Researcher: Here are the two chains. The target is a DinB superfamily protein from Planctomycetota, and the chain shown may be only one domain of it.
Target sequence: MLELAIKQNKFLLGYTDGLVRDVADERFTEQPLPKVNHPAWILGHLAYAGDGCVGLLGGDKTLSPEWLELFKGGTSLTDVRSNYPSKDELLASLRKRYETAQALAERITPEQAMAPNGHARLKESMPQVQDLASFLLTGHFAVHLGQLSMWRRMIGLPPMF
Starting binder, a 67-residue minibinder: HDDDDDFYFTFTMAMMMFGEYLAEELAENPDEDDEDIRERVARYVADYLGDDEDYYEFFLAAARDFF

Modeller: The binder has three helices. Helix 1 does most of the touching, running along two target helices: one carries L4, Q8 and Y15, the other H140 through R153. Target loop residues L33, K35 and V36 sit near the end of binder helix 1, while binder helix 3 faces target residues R121, M126 and F135. All structures here, and every gain, loss or tie, are computed estimates, not measurements. Each step changes the incumbent, the best design so far, and a change is kept only if the prediction improves.

Researcher: Step 1 is E20Q with E32D. Binder E20, midway along helix 1, lies against target G146 and M150 and forms a salt bridge with R153. E32, in the loop after that helix, makes a backbone hydrogen bond to target K35. Does the binder bind the target better with these mutations?

Modeller: No, worse, by prediction, so the incumbent stays. Q20 keeps only G146, while D32 keeps its backbone bond. The likely reason is charge: neutral glutamine can't form a salt bridge with R153. The pair was tested together, so E32D isn't cleared.

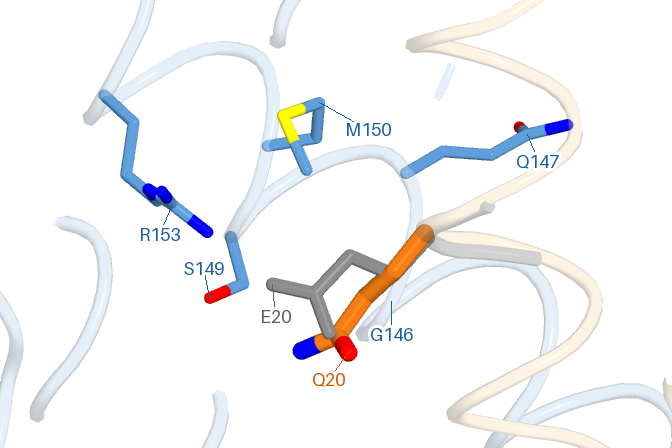
Binder E20Q beside target G146, Q147, S149, M150 and R153, with the old side chain in gray, the new one in orange and the target in blue. Throughout, dashed lines are the polar contacts of just the one model drawn; some don't hold up in repeat predictions, and the text doesn't count them.

Researcher: Step 2 is Y8S with D65N. Y8, near the start of helix 1, leans on target L4. D65, near the end of helix 3, touches R121 and forms a salt bridge with it. Describe the binding consequence.

Modeller: Improvement, as predicted, and both mutations are carried forward. S8 now hydrogen-bonds to target Q8, and N65 hydrogen-bonds to R121. Binder E24 also gains a salt bridge with R153, though several contacts with K35 disappear. The small polar serine may suit Q8, but the contacts don't fully explain the gain or show which mutation brings it.

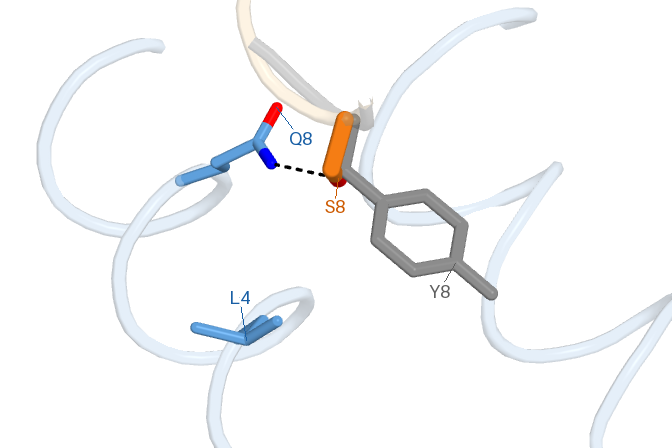
Binder Y8S beside target L4 and Q8.

Researcher: Step 3 is M16V with L26R. M16, in the middle of helix 1, sits against target Y15, A142 and L145. L26, near that helix's end, only grazes K35. What's this pair likely to do to binding?

Modeller: Likely diminish it, and by a lot, so the incumbent stays. The modelled complex is too uncertain to read new contacts for either residue. One possible reason is that R26 brings positive charge near K35, which is also positive. Valine is also smaller than methionine, and nothing here separates the two.

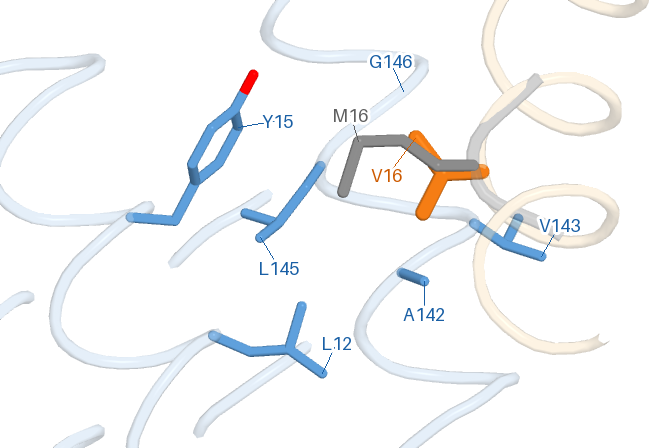
Binder M16V, laid onto the earlier design's pose, near target L12, Y15, A142, V143, L145 and G146.

Researcher: Step 4 is M16F with F66N. M16 still touches Y15, A142 and L145. F66, near the end of helix 3, rests against target F135 and H140. Does this improve binding to the target?

Modeller: No, it makes predicted binding worse, and the incumbent stays. F16 keeps the old contacts and adds G146 and S149, so lost contact at 16 isn't the problem. N66 merely brushes N37, H144 and Q147. Small, polar asparagine probably can't replace the aromatic ring against F135, though the blame isn't isolated.

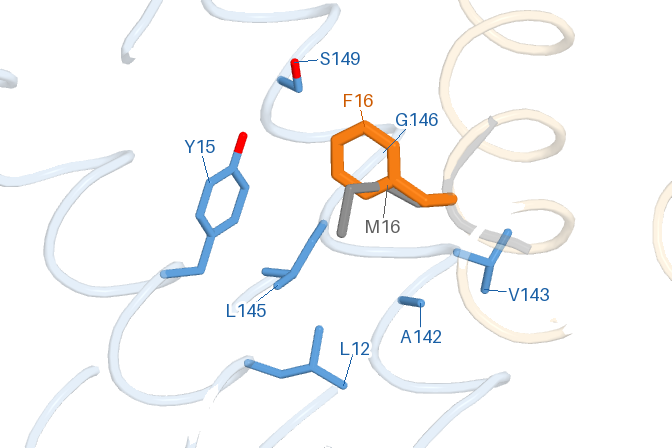
Binder M16F beside target L12, Y15, A142, V143, L145, G146 and S149.

Researcher: Step 5 is D5E with A61W. D5, at the start of helix 1, touches target L4. A61, on helix 3, barely reaches L122. How would you characterise the impact on the bound state?

Modeller: The bound state is stabilised, according to the prediction, and both mutations join the incumbent. W61 covers L122, M126 and F135, while E5 keeps L4 and adds a salt bridge with K7. A large aromatic side chain likely suits that greasy patch, and the new charge pair may help too. Their shares are unknown.

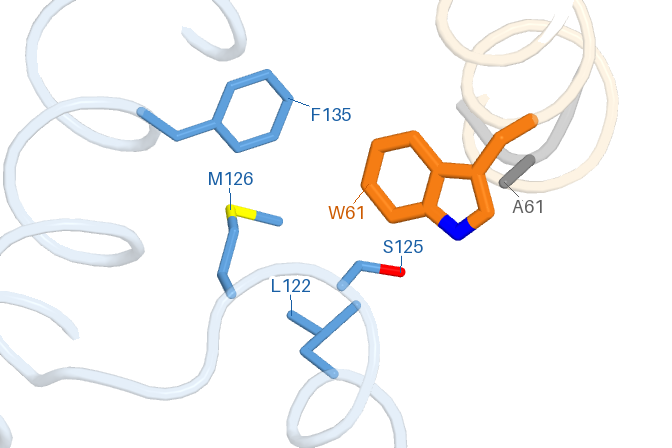
Binder A61W beside target L122, S125, M126 and F135.

Researcher: Step 6 is M16I with G19A. M16 has its usual three neighbours, Y15, A142 and L145. G19, one turn further along helix 1, lightly touches V143, G146 and Q147. True or false: this pair would boost the binder's affinity for the target.

Modeller: False; predicted affinity goes down, and the incumbent stays. I16 keeps all three neighbours, and A19 now presses on V143 and G146. Meanwhile, M15 loses F135 and F18 loses V143. Even alanine's small added bulk may crowd this close spot, but the step doesn't isolate it.

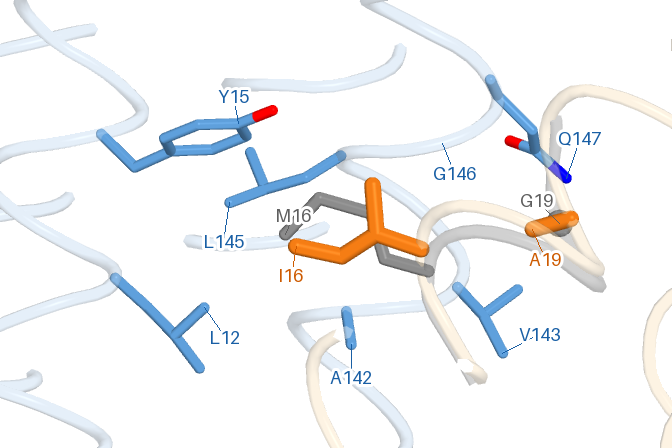
Binder M16I and G19A beside target L12, Y15, A142, V143, L145, G146 and Q147.

Researcher: Step 7 is M15V with A23T, both on helix 1. In the incumbent, M15 touches target F135 and G139, and A23 touches Q147 and M150. Does the binder bind the target better with them?

Modeller: Yes, better, by prediction, and both are carried forward. V15 gives up F135 but meets G139, A142 and V143. T23 keeps M150 and trades Q147 for V36. E24 drops its salt bridge with R153 and lies against M150 instead. Compact, greasy valine may fit well beside the small residues G139 and A142. The gain belongs to the pair.

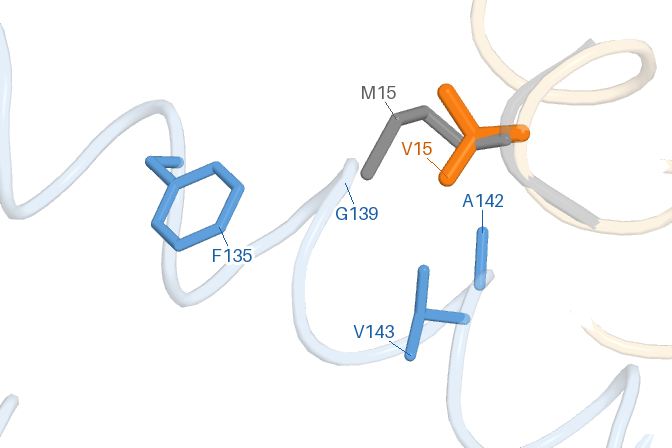
Binder M15V beside target F135, G139, A142 and V143.

Researcher: Step 8 is E20S with F67H. E20 now touches G146, S149 and M150, hydrogen-bonds to S149 and holds its salt bridge with R153. F67, in the tail after helix 3, covers V143 and Q147. A verdict on the binding consequence?

Modeller: Decline, and a large one in the prediction. The incumbent stays. S20 bonds to the backbone of G146 and still touches G146 and M150, but it is short and uncharged, so the R153 salt bridge is gone. H67 keeps only backbone hydrogen bonds, to N37 and Q147. Losing charge at 20 and greasy contact at 67 could both contribute.

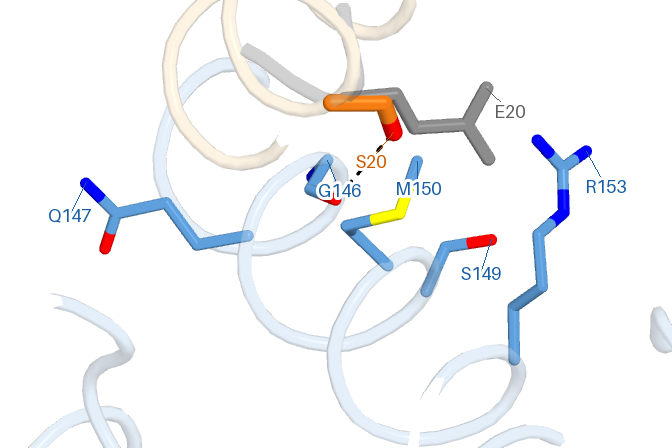
Binder E20S beside target G146, Q147, S149, M150 and R153.

Researcher: Step 9 is D3P with L26R. D3, at the binder's front end, has no lasting contact with the target, and L26 still only grazes K35. What's this likely to do to binding?

Modeller: Likely diminish it, again by a wide margin, so the incumbent stays. P3 touches nothing and R26 still just skims K35. Nearby, binder D34 loses its salt bridge with K35. Like charges at R26 and K35 may disturb that pairing, although D3P can't be ruled out as a contributor.

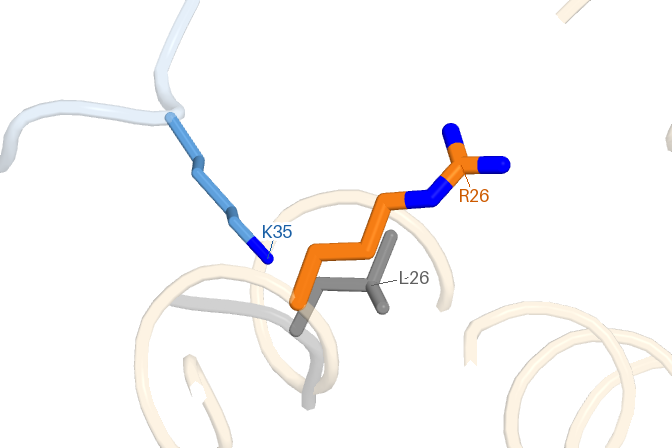
Binder L26R beside target K35.

Researcher: Step 10 is M16I with L26R. M16 touches Y15, A142 and L145, and L26 has that same faint contact with K35. Does the pair improve binding to the target?

Modeller: No, it makes predicted binding much worse, and the incumbent stays. I16 keeps Y15 and A142 but loses L145. R26 has no lasting contact, and D34 again loses K35. Repulsion between R26 and K35 remains a reasonable suspicion, but the two mutations aren't separated.

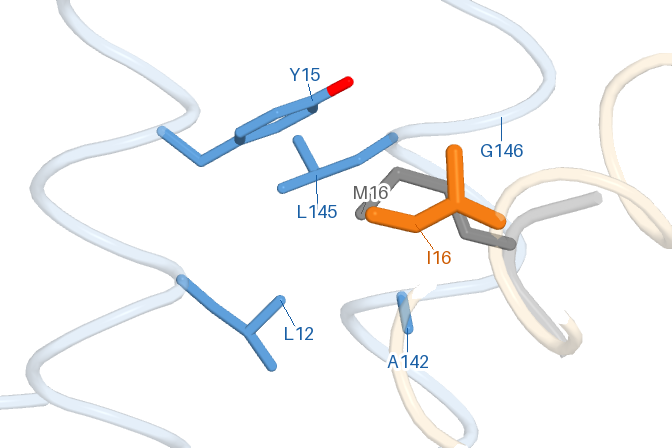
Binder M16I beside target L12, Y15, A142, L145 and G146.

Researcher: Step 11 is G19T with E24A. G19 lightly touches V143, G146 and Q147, while E24, further along helix 1, lies against M150. How would you characterise the impact on the bound state?

Modeller: The bound state is strongly destabilised, in the prediction, and the incumbent stays. T19 actually gains contacts: it hydrogen-bonds to the backbone of V143 and presses on V143, G146 and Q147. A24 keeps M150. But F18 loses V143 and T23 loses V36. Threonine's extra bulk may push neighbours out of place; losing E24's charge could matter too.

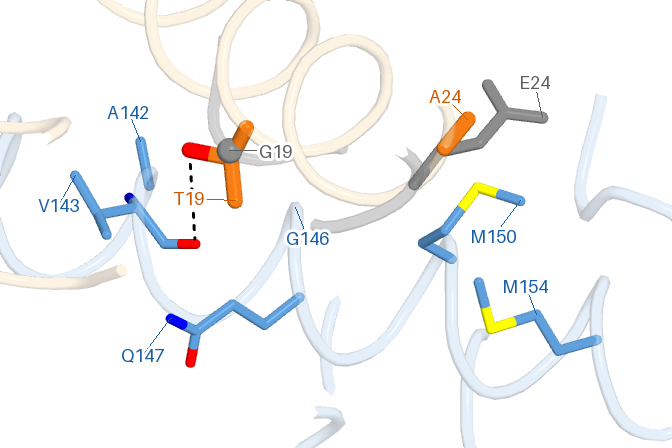
Binder G19T and E24A beside target A142, V143, G146, Q147, M150 and M154.

Researcher: Step 12 is S8L with W61Q. S8 hydrogen-bonds to target Q8, and W61 covers L122, M126 and F135. True or false: this would boost the binder's affinity for the target.

Modeller: False; predicted affinity goes down, and the incumbent stays. L8 touches L4 and makes a backbone hydrogen bond to Q8, so that end stays engaged. Q61 has no lasting contact. Polar glutamine is probably a poor stand-in for tryptophan on this greasy patch, though S8L may share the cost.

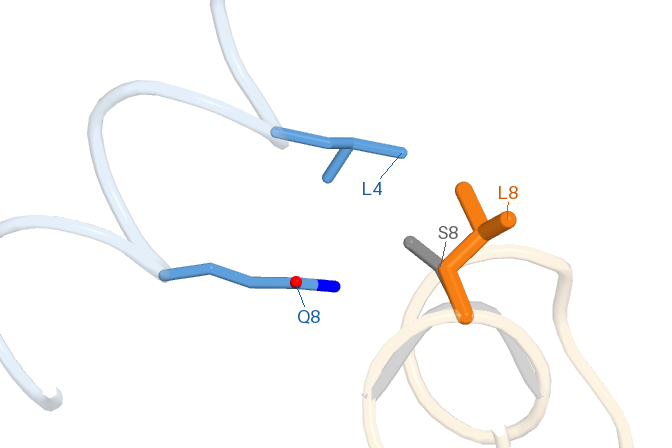
Binder S8L beside target L4 and Q8.

Researcher: Step 13 is F9H with M16I. F9, early in helix 1, leans on target F11, and M16 touches Y15, A142 and L145. Does the binder bind the target better with these?

Modeller: No, about the same, by prediction, so the incumbent stays. H9 still lies against F11, and I16 keeps Y15 and A142 without L145. S8 loses its hydrogen bond to Q8. Histidine is still aromatic and isoleucine still greasy, which may be why the pair is tolerated.

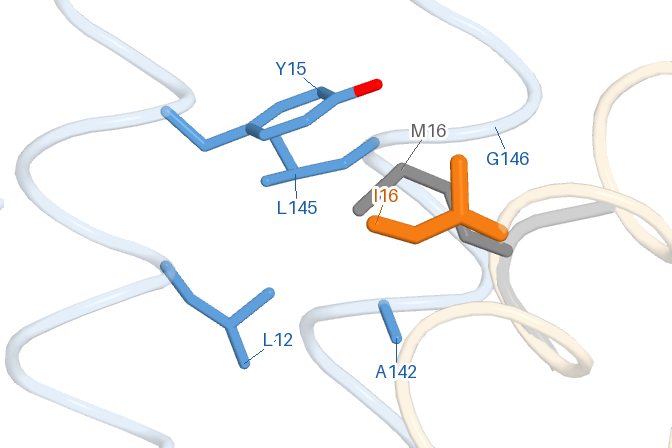
Binder M16I, this time alongside F9H, near target L12, Y15, A142, L145 and G146.

Researcher: Step 14 is E24R with F66Y. E24 lies against M150. F66 covers F135, H140 and V143, and its backbone hydrogen-bonds to Q147. The binding consequence?

Modeller: None, or close to it, in the prediction. The incumbent stays. R24 reaches M150 and M154. Y66 keeps F135, H140 and the backbone bond, losing only V143. Tyrosine keeps the aromatic ring, which probably explains why position 66 still works.

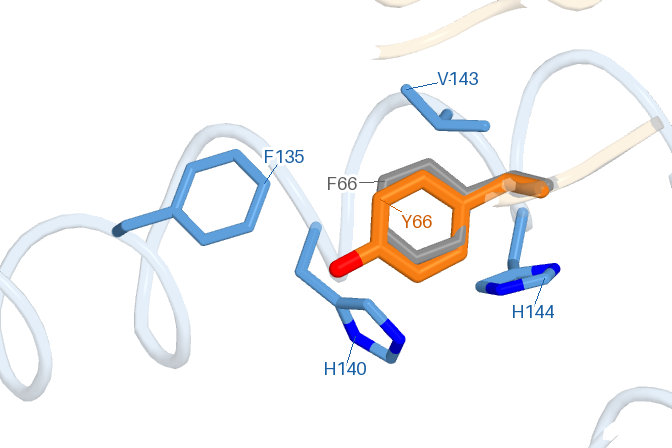
Binder F66Y beside target F135, H140, V143 and H144.

Researcher: Step 15 is L26R with F67L. L26 grazes K35, and F67 covers V143 and Q147. What's the pair likely to do to binding?

Modeller: Likely diminish it, heavily, so the incumbent stays. R26 has no lasting contact, D34 loses K35 once more, and L67 holds V143 but not Q147. Leucine is greasy but lacks the ring, so it may cover less here. R26's charge is an equally plausible culprit.

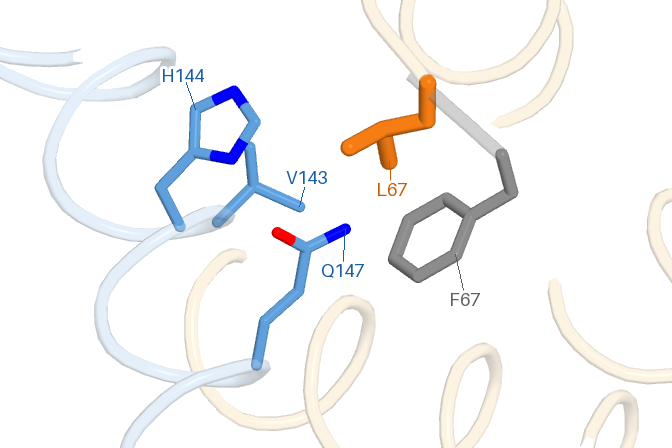
Binder F67L beside target V143, H144 and Q147.

Researcher: Step 16 is E5D with F67R. E5 touches L4 and pairs with K7, and F67 covers V143 and Q147. Does this improve binding to the target?

Modeller: No, it makes predicted binding far worse, and the incumbent stays. D5 keeps both of its contacts. R67 turns to W41 and the backbone of T75, with its own backbone bonded to Q147, and leaves V143. Swapping a greasy ring for a charged chain is the likelier problem, though E5D isn't tested alone.

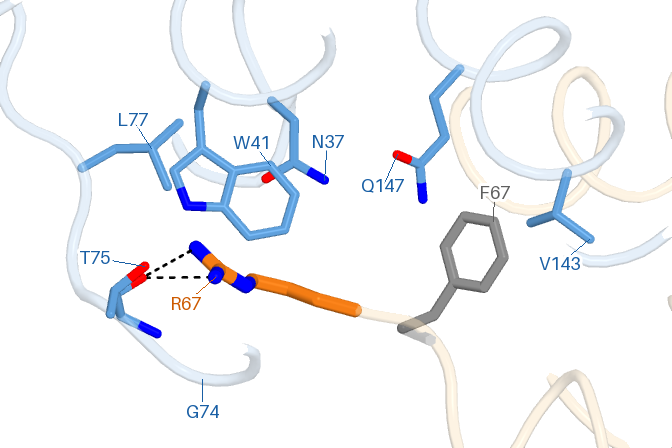
Binder F67R beside target N37, W41, G74, T75, L77, V143 and Q147.

Researcher: Step 17 is M16E with L26M. M16 touches Y15, A142 and L145, and L26 grazes K35. How would you characterise the impact on the bound state?

Modeller: The bound state is destabilised, by prediction, and the incumbent stays. E16 hydrogen-bonds to Y15 and touches Y15, A142, L145 and G146, while M26 grazes K35 as before. More contacts don't help here, perhaps because a charged group is costly against greasy A142 and L145.

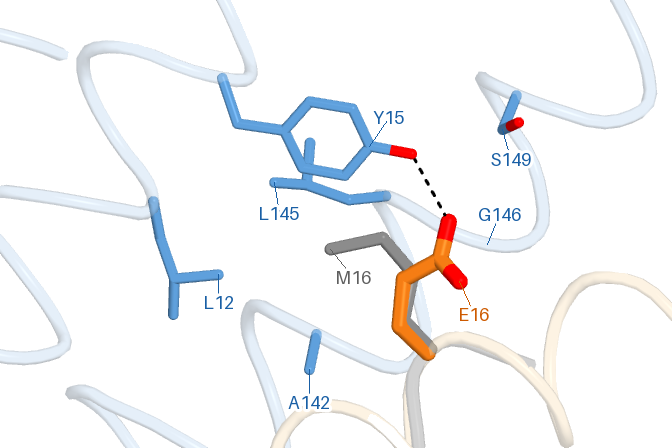
Binder M16E beside target L12, Y15, A142, L145, G146 and S149.

Researcher: Step 18 is F18Y with F66I. F18, on helix 1, leans on V143. F66 covers F135, H140 and V143 and has its backbone bond to Q147. True or false: this would boost the binder's affinity for the target.

Modeller: False; predicted affinity goes down sharply, and the incumbent stays. Y18 has no lasting contact, and I66 keeps only F135. Isoleucine has no aromatic ring, and tyrosine adds a polar group beside V143. Either could hurt, and the step can't divide the loss.

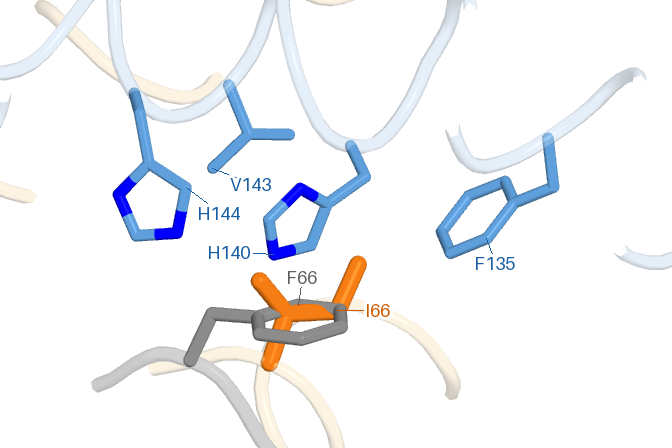
Binder F66I beside target F135, H140, V143 and H144.

Researcher: Which design comes out on top overall?

Modeller: The incumbent set at step 7, which carries Y8S, D65N, D5E, A61W, M15V and A23T. It is predicted to bind far better than the starting design. Whether it really binds is unknown.
Final binder sequence: HDDDEDFSFTFTMAVMMFGEYLTEELAENPDEDDEDIRERVARYVADYLGDDEDYYEFFLWAARNFF

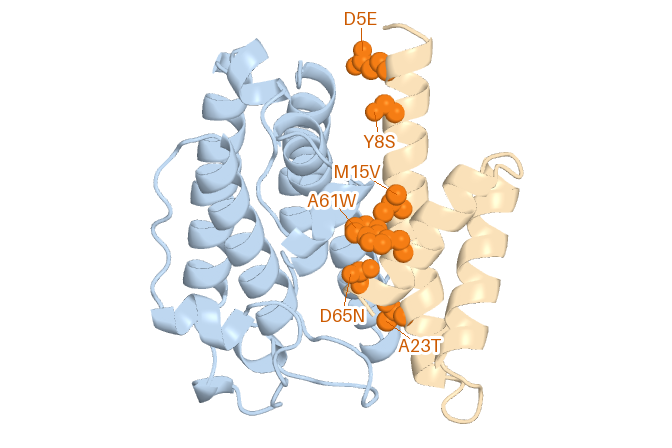
The whole final complex, with the target in pale blue, the binder in pale orange and the side chains that differ from the start as orange spheres.

Researcher: So what does this target want from a binder?

Modeller: The predictions favor a greasy core flanked by well-placed charges. On helix 1, position 16 faces Y15, A142 and L145 and seems to want a greasy side chain: isoleucine is tolerated in one pairing, while glutamate sits in a losing one. Valine at 15 belongs to an improving pair beside G139, A142 and V143. Position 19 is best left as glycine, since both larger replacements appear in losing steps, even when they add contacts.

Position 20 favors glutamate, which can pair with R153; glutamine and serine both lose that salt bridge and both come with declines. At the front end, serine at 8 and glutamate at 5 belong to improving pairs, near Q8 and K7.

On helix 3, tryptophan at 61 suits L122, M126 and F135. Position 66 favors an aromatic ring: tyrosine holds level, while asparagine and isoleucine sit in losing steps. Phenylalanine at 67 looks worth keeping, as histidine, leucine and arginine all come with large declines.

Above all, avoid arginine at 26, near K35. All four steps containing it fall far behind, though it is never tested alone. Most of these lessons rest on paired mutations, so they are strong hints rather than isolated effects. And counting contacts isn't enough: what matters is whether the side chain's size, charge and greasiness match what it touches.